# Designing an antibody Fv against a DNA-binding protein

Target, a DNA-binding protein or one domain of it: MDSVMQQFSDWLKGTIKETLNKLLEIERDDGYNELMNATETCKFLGVDYSTFQKYRYSDDFPKELPAKRWSKRAIKKWLENQI

Starting heavy (HC) and light (LC) chains, each numbered sequentially: VH: EVQLVESGGGLVQPGGSLRLSCATSGFTFSDYQMSWVRQPPGKALEWLGFIFSKAIGYTTEYSASVKGRFSISRDNSQSILYLQMNTLRAEDSATYYCARQSSSSHSLDYWGQGTSVTVSS VL: DIVMTQSPSSLAVSAGEKVTMSCKSSQSLFALFDRTDALAWYQQKPGQSPKLLIYWASNRESGVPDRFTGSGSGTDFTLTINGVQAEDLAVYYCKQYMYEPTFGGGTKLELK

A model of the two together, with the target as the first chain:
């Protein structure tokens, strides 16, 4: 019984550690912060400043957050809708 | 022939205001994004901001250096671009140019001759 | 913001010689969807307003002589004048427009 409980505990710790490592890998996929300024957003989108500003003022583009920031998650969703 | 002619420069005291005009001809003004650029005497060029064409609803963007003090507007019926400069400082002394942006190159393909602004007490 | 560093600050050459000047940006200027770099070159002759020479790193503006060549990518760019003429006496500015636009400090070209 004590040996079985120890094996279960070790399995559980390994499972949690593996899950955390996967989440850390997902967080690093593109190397961009969740809140991006205009420069980071241009680089993320791969468009120049004039093109970004055109997109920014279109009706369907993610709205600007305080301190001139844009959500990476919202930008990714917007990109998916453009295809 | 595309022409841009700036006017309204002069001597102004610190804290003062000045409005520059850029008269345009030879192209459909409302179809073009327009920029203002300045050059202090003997120094490099500095981009100040742009105003979009009709297609983007004439929205404006400014450099961090002038945002909140300068505003760009346009009179599309008269084909005139404006720069309103408020809370002027000595470091705003420069030659001010208006320029047209090409939609294909995203670069300033035509420039005016410039108008001089001196901010001095 | 994006710093544009031009070198040399000035140079002098004889008419007919090849001139090369450098423009270096603090970040890559590559625009993925345009598949080129958002960099332009401007010429400013004494007492005149600037004139566009090169856009998208290597494209000559209409009416610009083919002795002017833009090259480079990423962070390192070069303007080359192959066979300098007296009328090329000017200051040359690079400008990035990948981000909030900024100009370099200029390279002054003089003839010996």
């Amino acid at each position: 019984m004590d040996s079985v409980m120890q094996q279960f505990s070790d399995w559980l710790k390994g499972t949690i550690k593996e899950t955390l490592n996967k989440l850390l890998e997902i967080e690093r996929d593109d190397g961009y912060n969740e809140l991006m300024n205009a420069t980071e957003t241009c680089k993320f989108l791969g468009v120049d400043y004039s093109t970004f500003q055109k997109y920014r003022y279109s009706d369907d583009f993610p709205k600007e957050l305080p301190a001139k920031r844009w959500s990476k998650r919202a930008i990714k969703k917007w990109l998916e809708n453009q295809i | 022939e595309v022409q841009l002619v700036e006017s309204g420069g002069g001597l102004v005291q610190p804290g003062g205001s000045l409005r520059l005009s850029c008269a345009t001809s030879g192209f459909t003004f409302s179809d073009y994004q327009m920029s203002w650029v300045r050059q202090p005497p003997g120094k490099a060029l500095e981009w100040l901001g742009f105003i979009f064409s009709k297609a983007i609803g004439y929205t404006t963007e400014y450099s961090a250096s002038v945002k909140g003090r300068f505003s760009i507007s346009r009179d599309n019926s008269q084909s005139i671009l404006y720069l309103q400069m408020n809370t002027l400082r000595a470091e705003d002394s420069a030659t001010y140019y208006c320029a047209r942006q090409s939609s294909s190159s995203h670069s300033l393909d035509y420039w005016g001759q410039g108008t001089s602004v001196t901010v001095s007490s | 913001d994006i710093v544009m560093t031009q070198s040399p600050s000035s140079l002098a050459v004889s008419a007919g010689e090849k001139v090369t000047m450098s423009c270096k940006s603090s970040q890559s200027l590559f625009a993925l969807f345009d598949r080129t770099d958002a960099l332009a070159w401007y010429q400013q002759k004494p007492g005149q307003s600037p004139k566009l020479l090169i856009y998208w790193a290597s494209n000559r503006e209409s009416g610009v002589p083919d002795r002017f060549t833009g090259s480079g990518s990423g962070t390192d760019f070069t303007l080359t004048i192959n066979g300098v003429q007296a009328e090329d006496l000017a200051v040359y500015y690079c400008k990035q427009y990948m981000y909030e636009p900024t100009f370099g400090g200029g390279t002054k070209l003089e003839l010996k």

All structures and binding effects here are computed, not measured.

## The LC loops and target residues 39 to 49

What does M to G at LC position 98 do? This CDR-L3 methionine rests against target V47 and D48 and shares a backbone hydrogen bond with target Y49. The change is predicted to be severely damaging, so the starting design remains the incumbent. No reliable pose emerges, perhaps because glycine removes packing and loosens the loop.

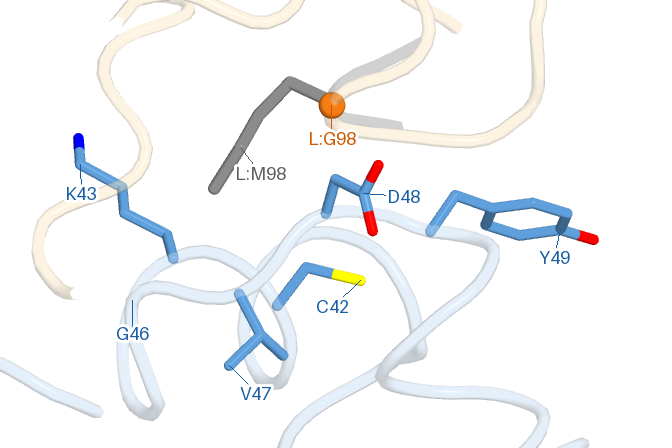
M to G at LC position 98 near target V47, D48 and Y49, with old side chains gray, new ones orange and target residues blue. The close-ups each come from a single predicted structure, whose polar contacts are dashed; the discussion ignores those that don't recur across predictions.

How about L to R at LC position 32 with Y to F at LC position 99? L32, in CDR-L1, touches target G46 and hydrogen-bonds with it backbone to backbone, while Y99 lies against target T39, C42 and K43. Predicted binding is improved, and both changes carry forward. R32 adds hydrogen bonds to the backbone of target K43 and F44, and F99 keeps T39 and C42. Arginine may cap the end of that helix, though neither change can be credited alone.

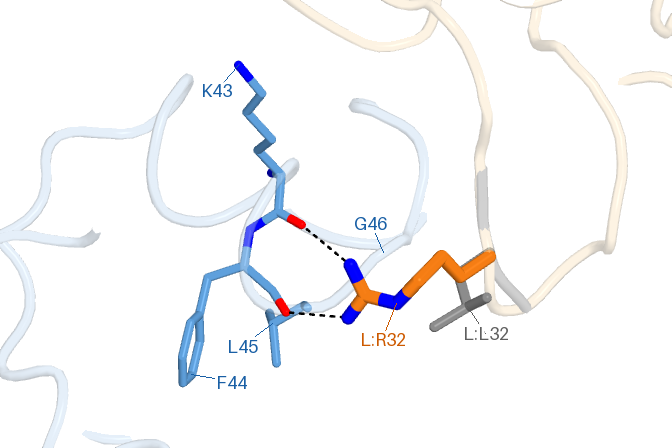
L to R at LC position 32, beside target K43, F44 and G46.

What if A to H at LC position 31 accompanies M to G at LC position 98? A31 only grazes target G46 and D48, whereas M98 lies against target G46, V47 and D48. The pair is expected to reduce affinity and is dropped. H31 meets G46 and hydrogen-bonds to the V47 backbone, but LC R32 loses G46, and G98 keeps only its backbone bond to target Y49. The gains apparently cannot cover the losses.

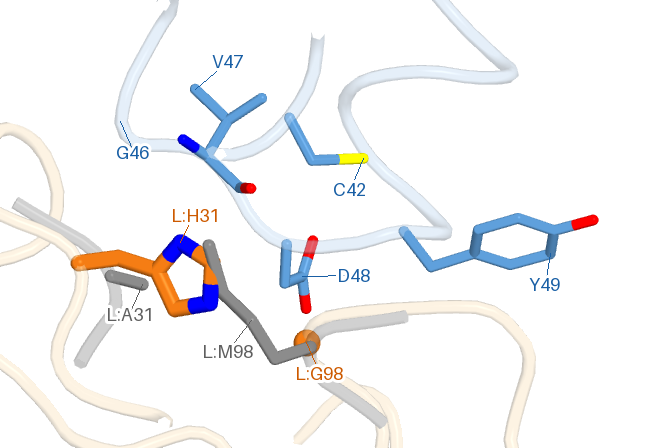
A to H at LC position 31 and M to G at LC position 98, near target G46 to Y49.

## CDR-H2 and target Y57

Does T to N at HC position 59 matter? The threonine sits against target Y57. This change is predicted to be advantageous, giving a new incumbent. Asparagine keeps the contact, and the backbone of neighboring HC T60 gains a hydrogen bond to Y57, possibly because the unbranched beta carbon lets the strand settle differently.

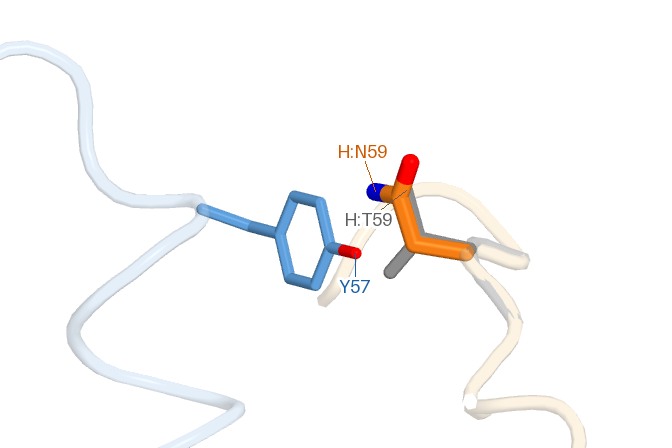
T to N at HC position 59, beside target Y57.

What follows from N to T at HC position 59 with F to Y at LC position 99, restoring both starting residues? N59 touches target Y57, and F99 now touches target T39, C42 and K43. Predicted binding is reduced, so the incumbent stays. Those contacts persist, but the HC T60 bond disappears. That fits a preference for asparagine and leaves the tyrosine's effect unresolved.

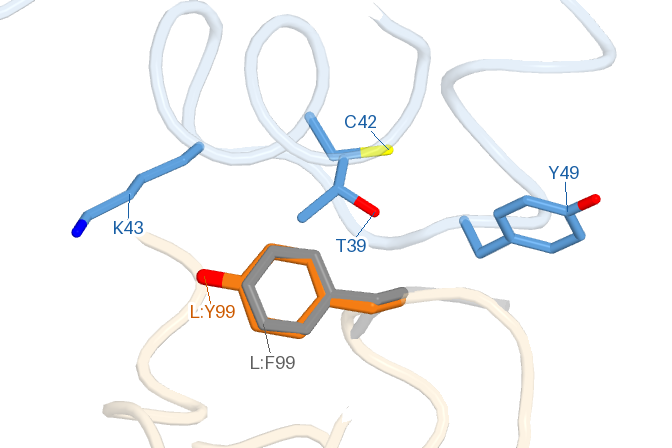
F to Y at LC position 99, near target T39, C42 and K43.

## CDR-L1 and CDR-L3 around target G46

How does A to N at LC position 31 fare with R to Y at LC position 32? A31 brushes target G46 and D48, and R32 bonds to the backbone of target K43, F44 and G46. The design is expected to reduce affinity sharply and is set aside. N31 makes only glancing contact, while Y32 holds G46 but loses K43 and F44. The HC T60 bond also goes. Losing arginine's hydrogen-bond donors is a plausible contributor.

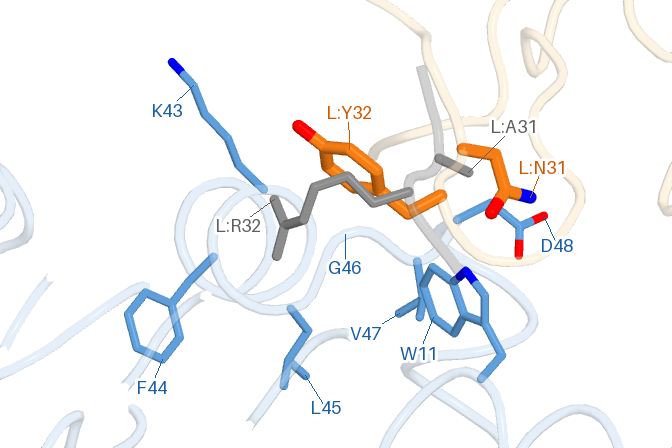
A to N at LC position 31 and R to Y at LC position 32, near target K43 to D48.

What about M to I at LC position 98? The methionine lies along target G46, V47 and D48. Predicted binding is greatly reduced, and M98 stays. The model finds no convincing pose. Isoleucine is also hydrophobic, so its branch near the backbone may be the obstacle.

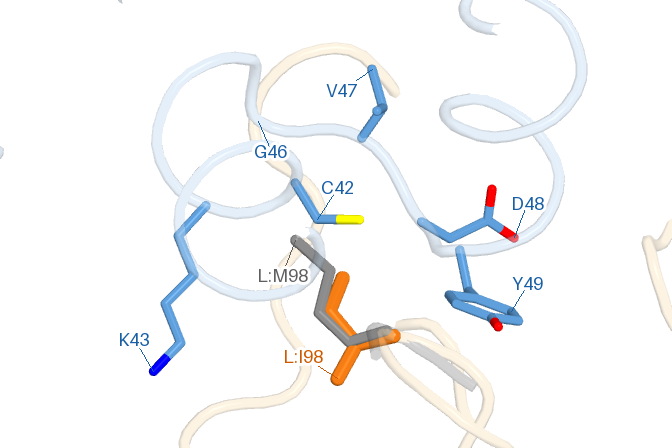
M to I at LC position 98, near target G46, V47 and D48.

What comes of R to L at LC position 32 with E to L at LC position 100? R32 engages target K43, F44 and G46, and E100 leans on target Y49. Together they are predicted to be highly damaging, and neither is kept. L100 still meets Y49, but L32 retains only the G46 backbone bond. Across the interface, HC F50 loses target Q53 and HC F52 loses target K54, suggesting a shifted pose that could stem from either change.

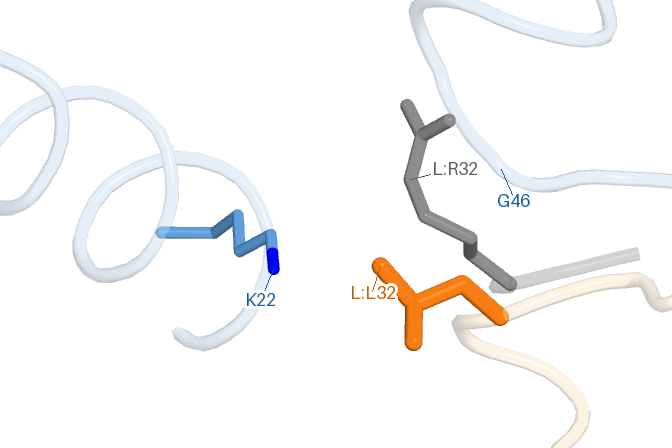
R to L at LC position 32, with target K22 and G46.

Does F to Y at LC position 33 make a difference? The ring touches target W11 and V47, while the backbone bonds to target G46. The change is predicted to be tolerated, with binding essentially unchanged, so the incumbent stands. Tyrosine keeps V47 and G46 but leaves W11, and its hydroxyl seems to add nothing.

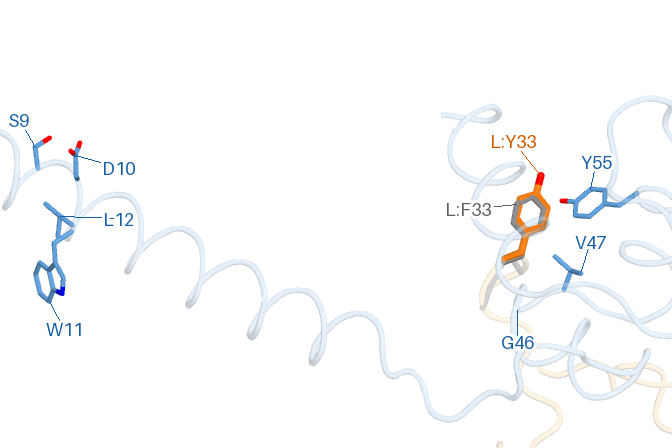
F to Y at LC position 33, near target W11, G46 and V47.

How does M to L at LC position 98 turn out? The methionine again starts against target G46, V47 and D48. Leucine is expected to reduce affinity steeply and is discarded. It yields no dependable pose. Taken with glycine and isoleucine, this suggests that the site needs a long, flexible, unbranched side chain.

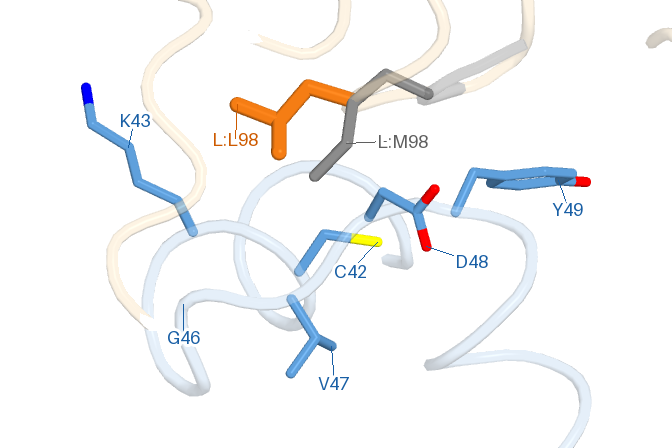
M to L at LC position 98, near target G46, V47 and D48.

What happens with F to D at LC position 99? The ring covers target T39, C42 and K43 on one helix. Predicted binding is drastically reduced, and F99 remains. No credible pose is found. Even with lysine nearby, a short charged group probably cannot replace a broad nonpolar surface.

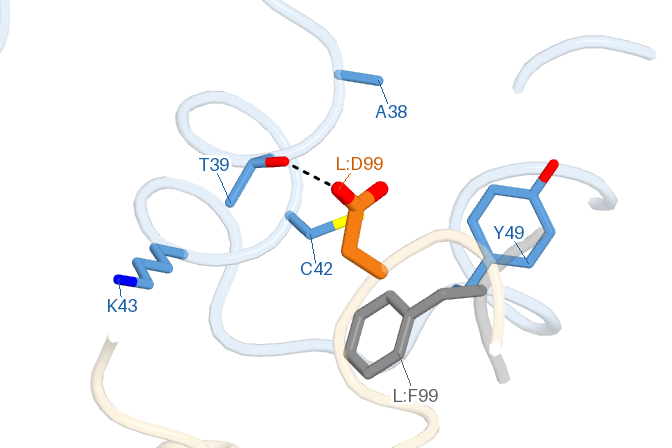
F to D at LC position 99, near target T39, C42 and K43.

And F to V at LC position 99? The same three target contacts are involved. This change is predicted to be very damaging and is not carried forward. Valine reaches only T39, while LC M98 trades target D48 for K43. Size evidently matters here as well as hydrophobicity.

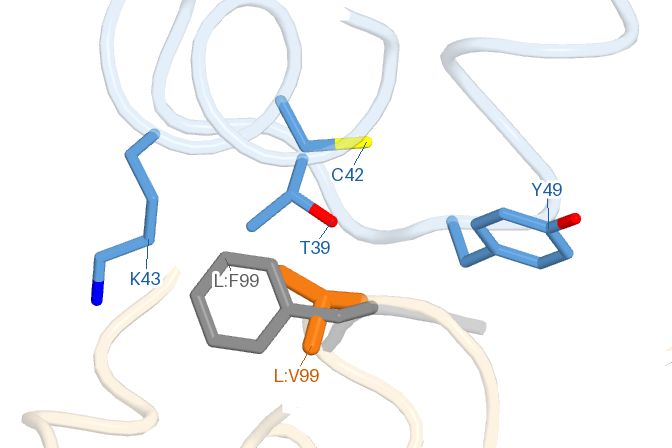
F to V at LC position 99, near target T39, C42 and K43.

Where does F to M at LC position 33 lead? F33 rests on target W11 and V47 and bonds to the target G46 backbone. Methionine is expected to enhance affinity, and this design becomes the incumbent. M33 keeps the bond and nestles against target T19, G46 and V47, while LC D34 no longer sits close to the like-charged target D48. A flexible chain may fit this corner better than a ring.

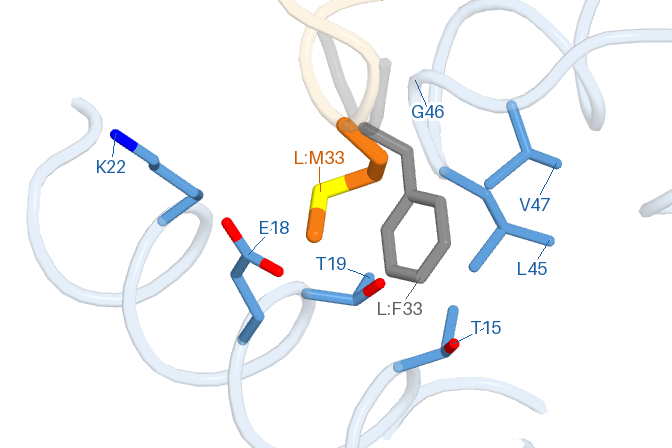
F to M at LC position 33, near target T19, G46 and V47.

## HC contacts from target D48 to Y57

What results from H to Y at HC position 106 with M to H at LC position 33? H106, in CDR-H3, touches and hydrogen-bonds to target D48, and M33 meets target T19, G46 and V47. Predicted binding is markedly reduced, leaving the incumbent in place. Y106 now hydrogen-bonds to target K54, and H33 to target T15 and E18. However, the bonds to D48 and G46 vanish, and LC D34 nears D48 again. These costs may outweigh the new bonds, but the changes cannot be separated.

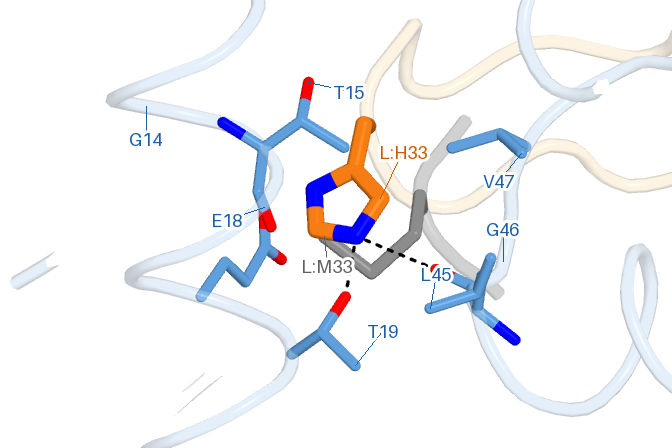
M to H at LC position 33, near target T15, E18, T19 and V47.

What is the effect of N to L at HC position 59? The asparagine lies against target Y57. The change is predicted to be damaging, so N59 is retained. Leucine still touches Y57, but HC I56 loses that residue and LC F99 loses target K43. The contacts do not clearly explain why asparagine is preferred.

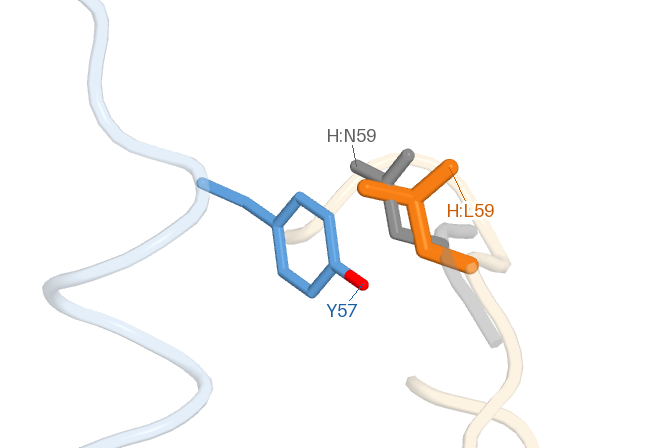
N to L at HC position 59, beside target Y57.

How does the design respond to F to R at HC position 50? This CDR-H2 ring presses against target Y49 and Q53. Arginine is expected to reduce affinity severely and is rejected. No trustworthy pose results, probably because a charge replaces snug aromatic packing.

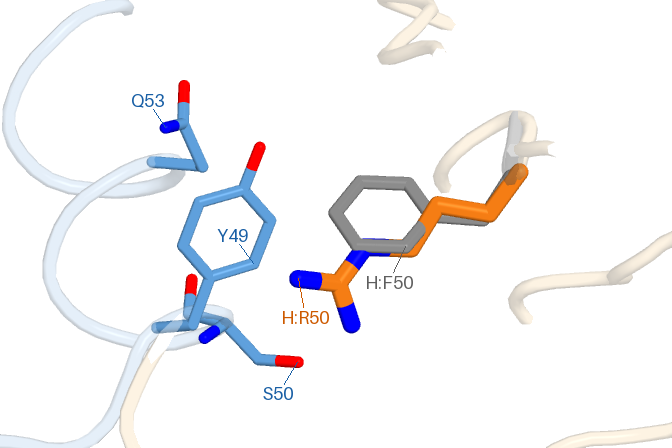
F to R at HC position 50, near target Y49, S50 and Q53.

## The whole interface

The best design carries HC N59 with LC R32, M33 and F99: VH: EVQLVESGGGLVQPGGSLRLSCATSGFTFSDYQMSWVRQPPGKALEWLGFIFSKAIGYNTEYSASVKGRFSISRDNSQSILYLQMNTLRAEDSATYYCARQSSSSHSLDYWGQGTSVTVSS VL: DIVMTQSPSSLAVSAGEKVTMSCKSSQSLFARMDRTDALAWYQQKPGQSPKLLIYWASNRESGVPDRFTGSGSGTDFTLTINGVQAEDLAVYYCKQYMFEPTFGGGTKLELK

Its predicted binding is greatly improved over the start, with moderate confidence in the modelled interface.

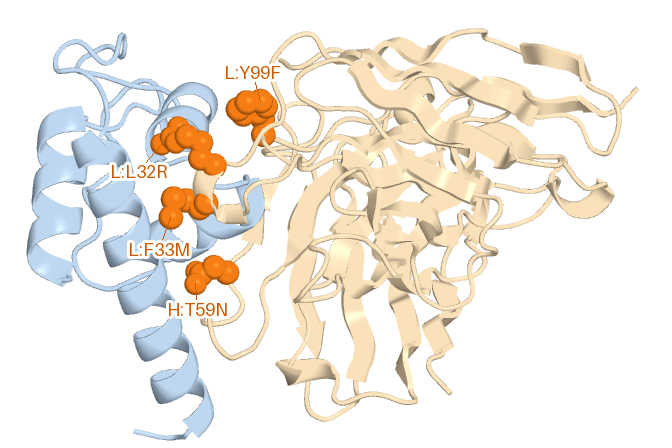
The final complex, with the target pale blue, the binder pale orange and side chains that differ from the start as orange spheres.

The predictions favor a binder that holds the target's G46 to Y49 stretch through backbone hydrogen bonds and packs against the flanking helices. They favor methionine at LC 98 and LC 33, and a large aromatic ring at LC 99 over target T39, C42 and K43. At HC 50 they favor phenylalanine against target Y49 and Q53, and at HC 59 asparagine beside target Y57. Arginine at LC 32 appears to suit the target backbone at K43 and F44, although it was never changed alone.

They disfavor glycine or branched side chains at LC 98, small residues at LC 99, arginine at HC 50 and leucine at HC 59. New hydrogen bonds that come at the expense of those to target G46 and D48 also look like a poor trade.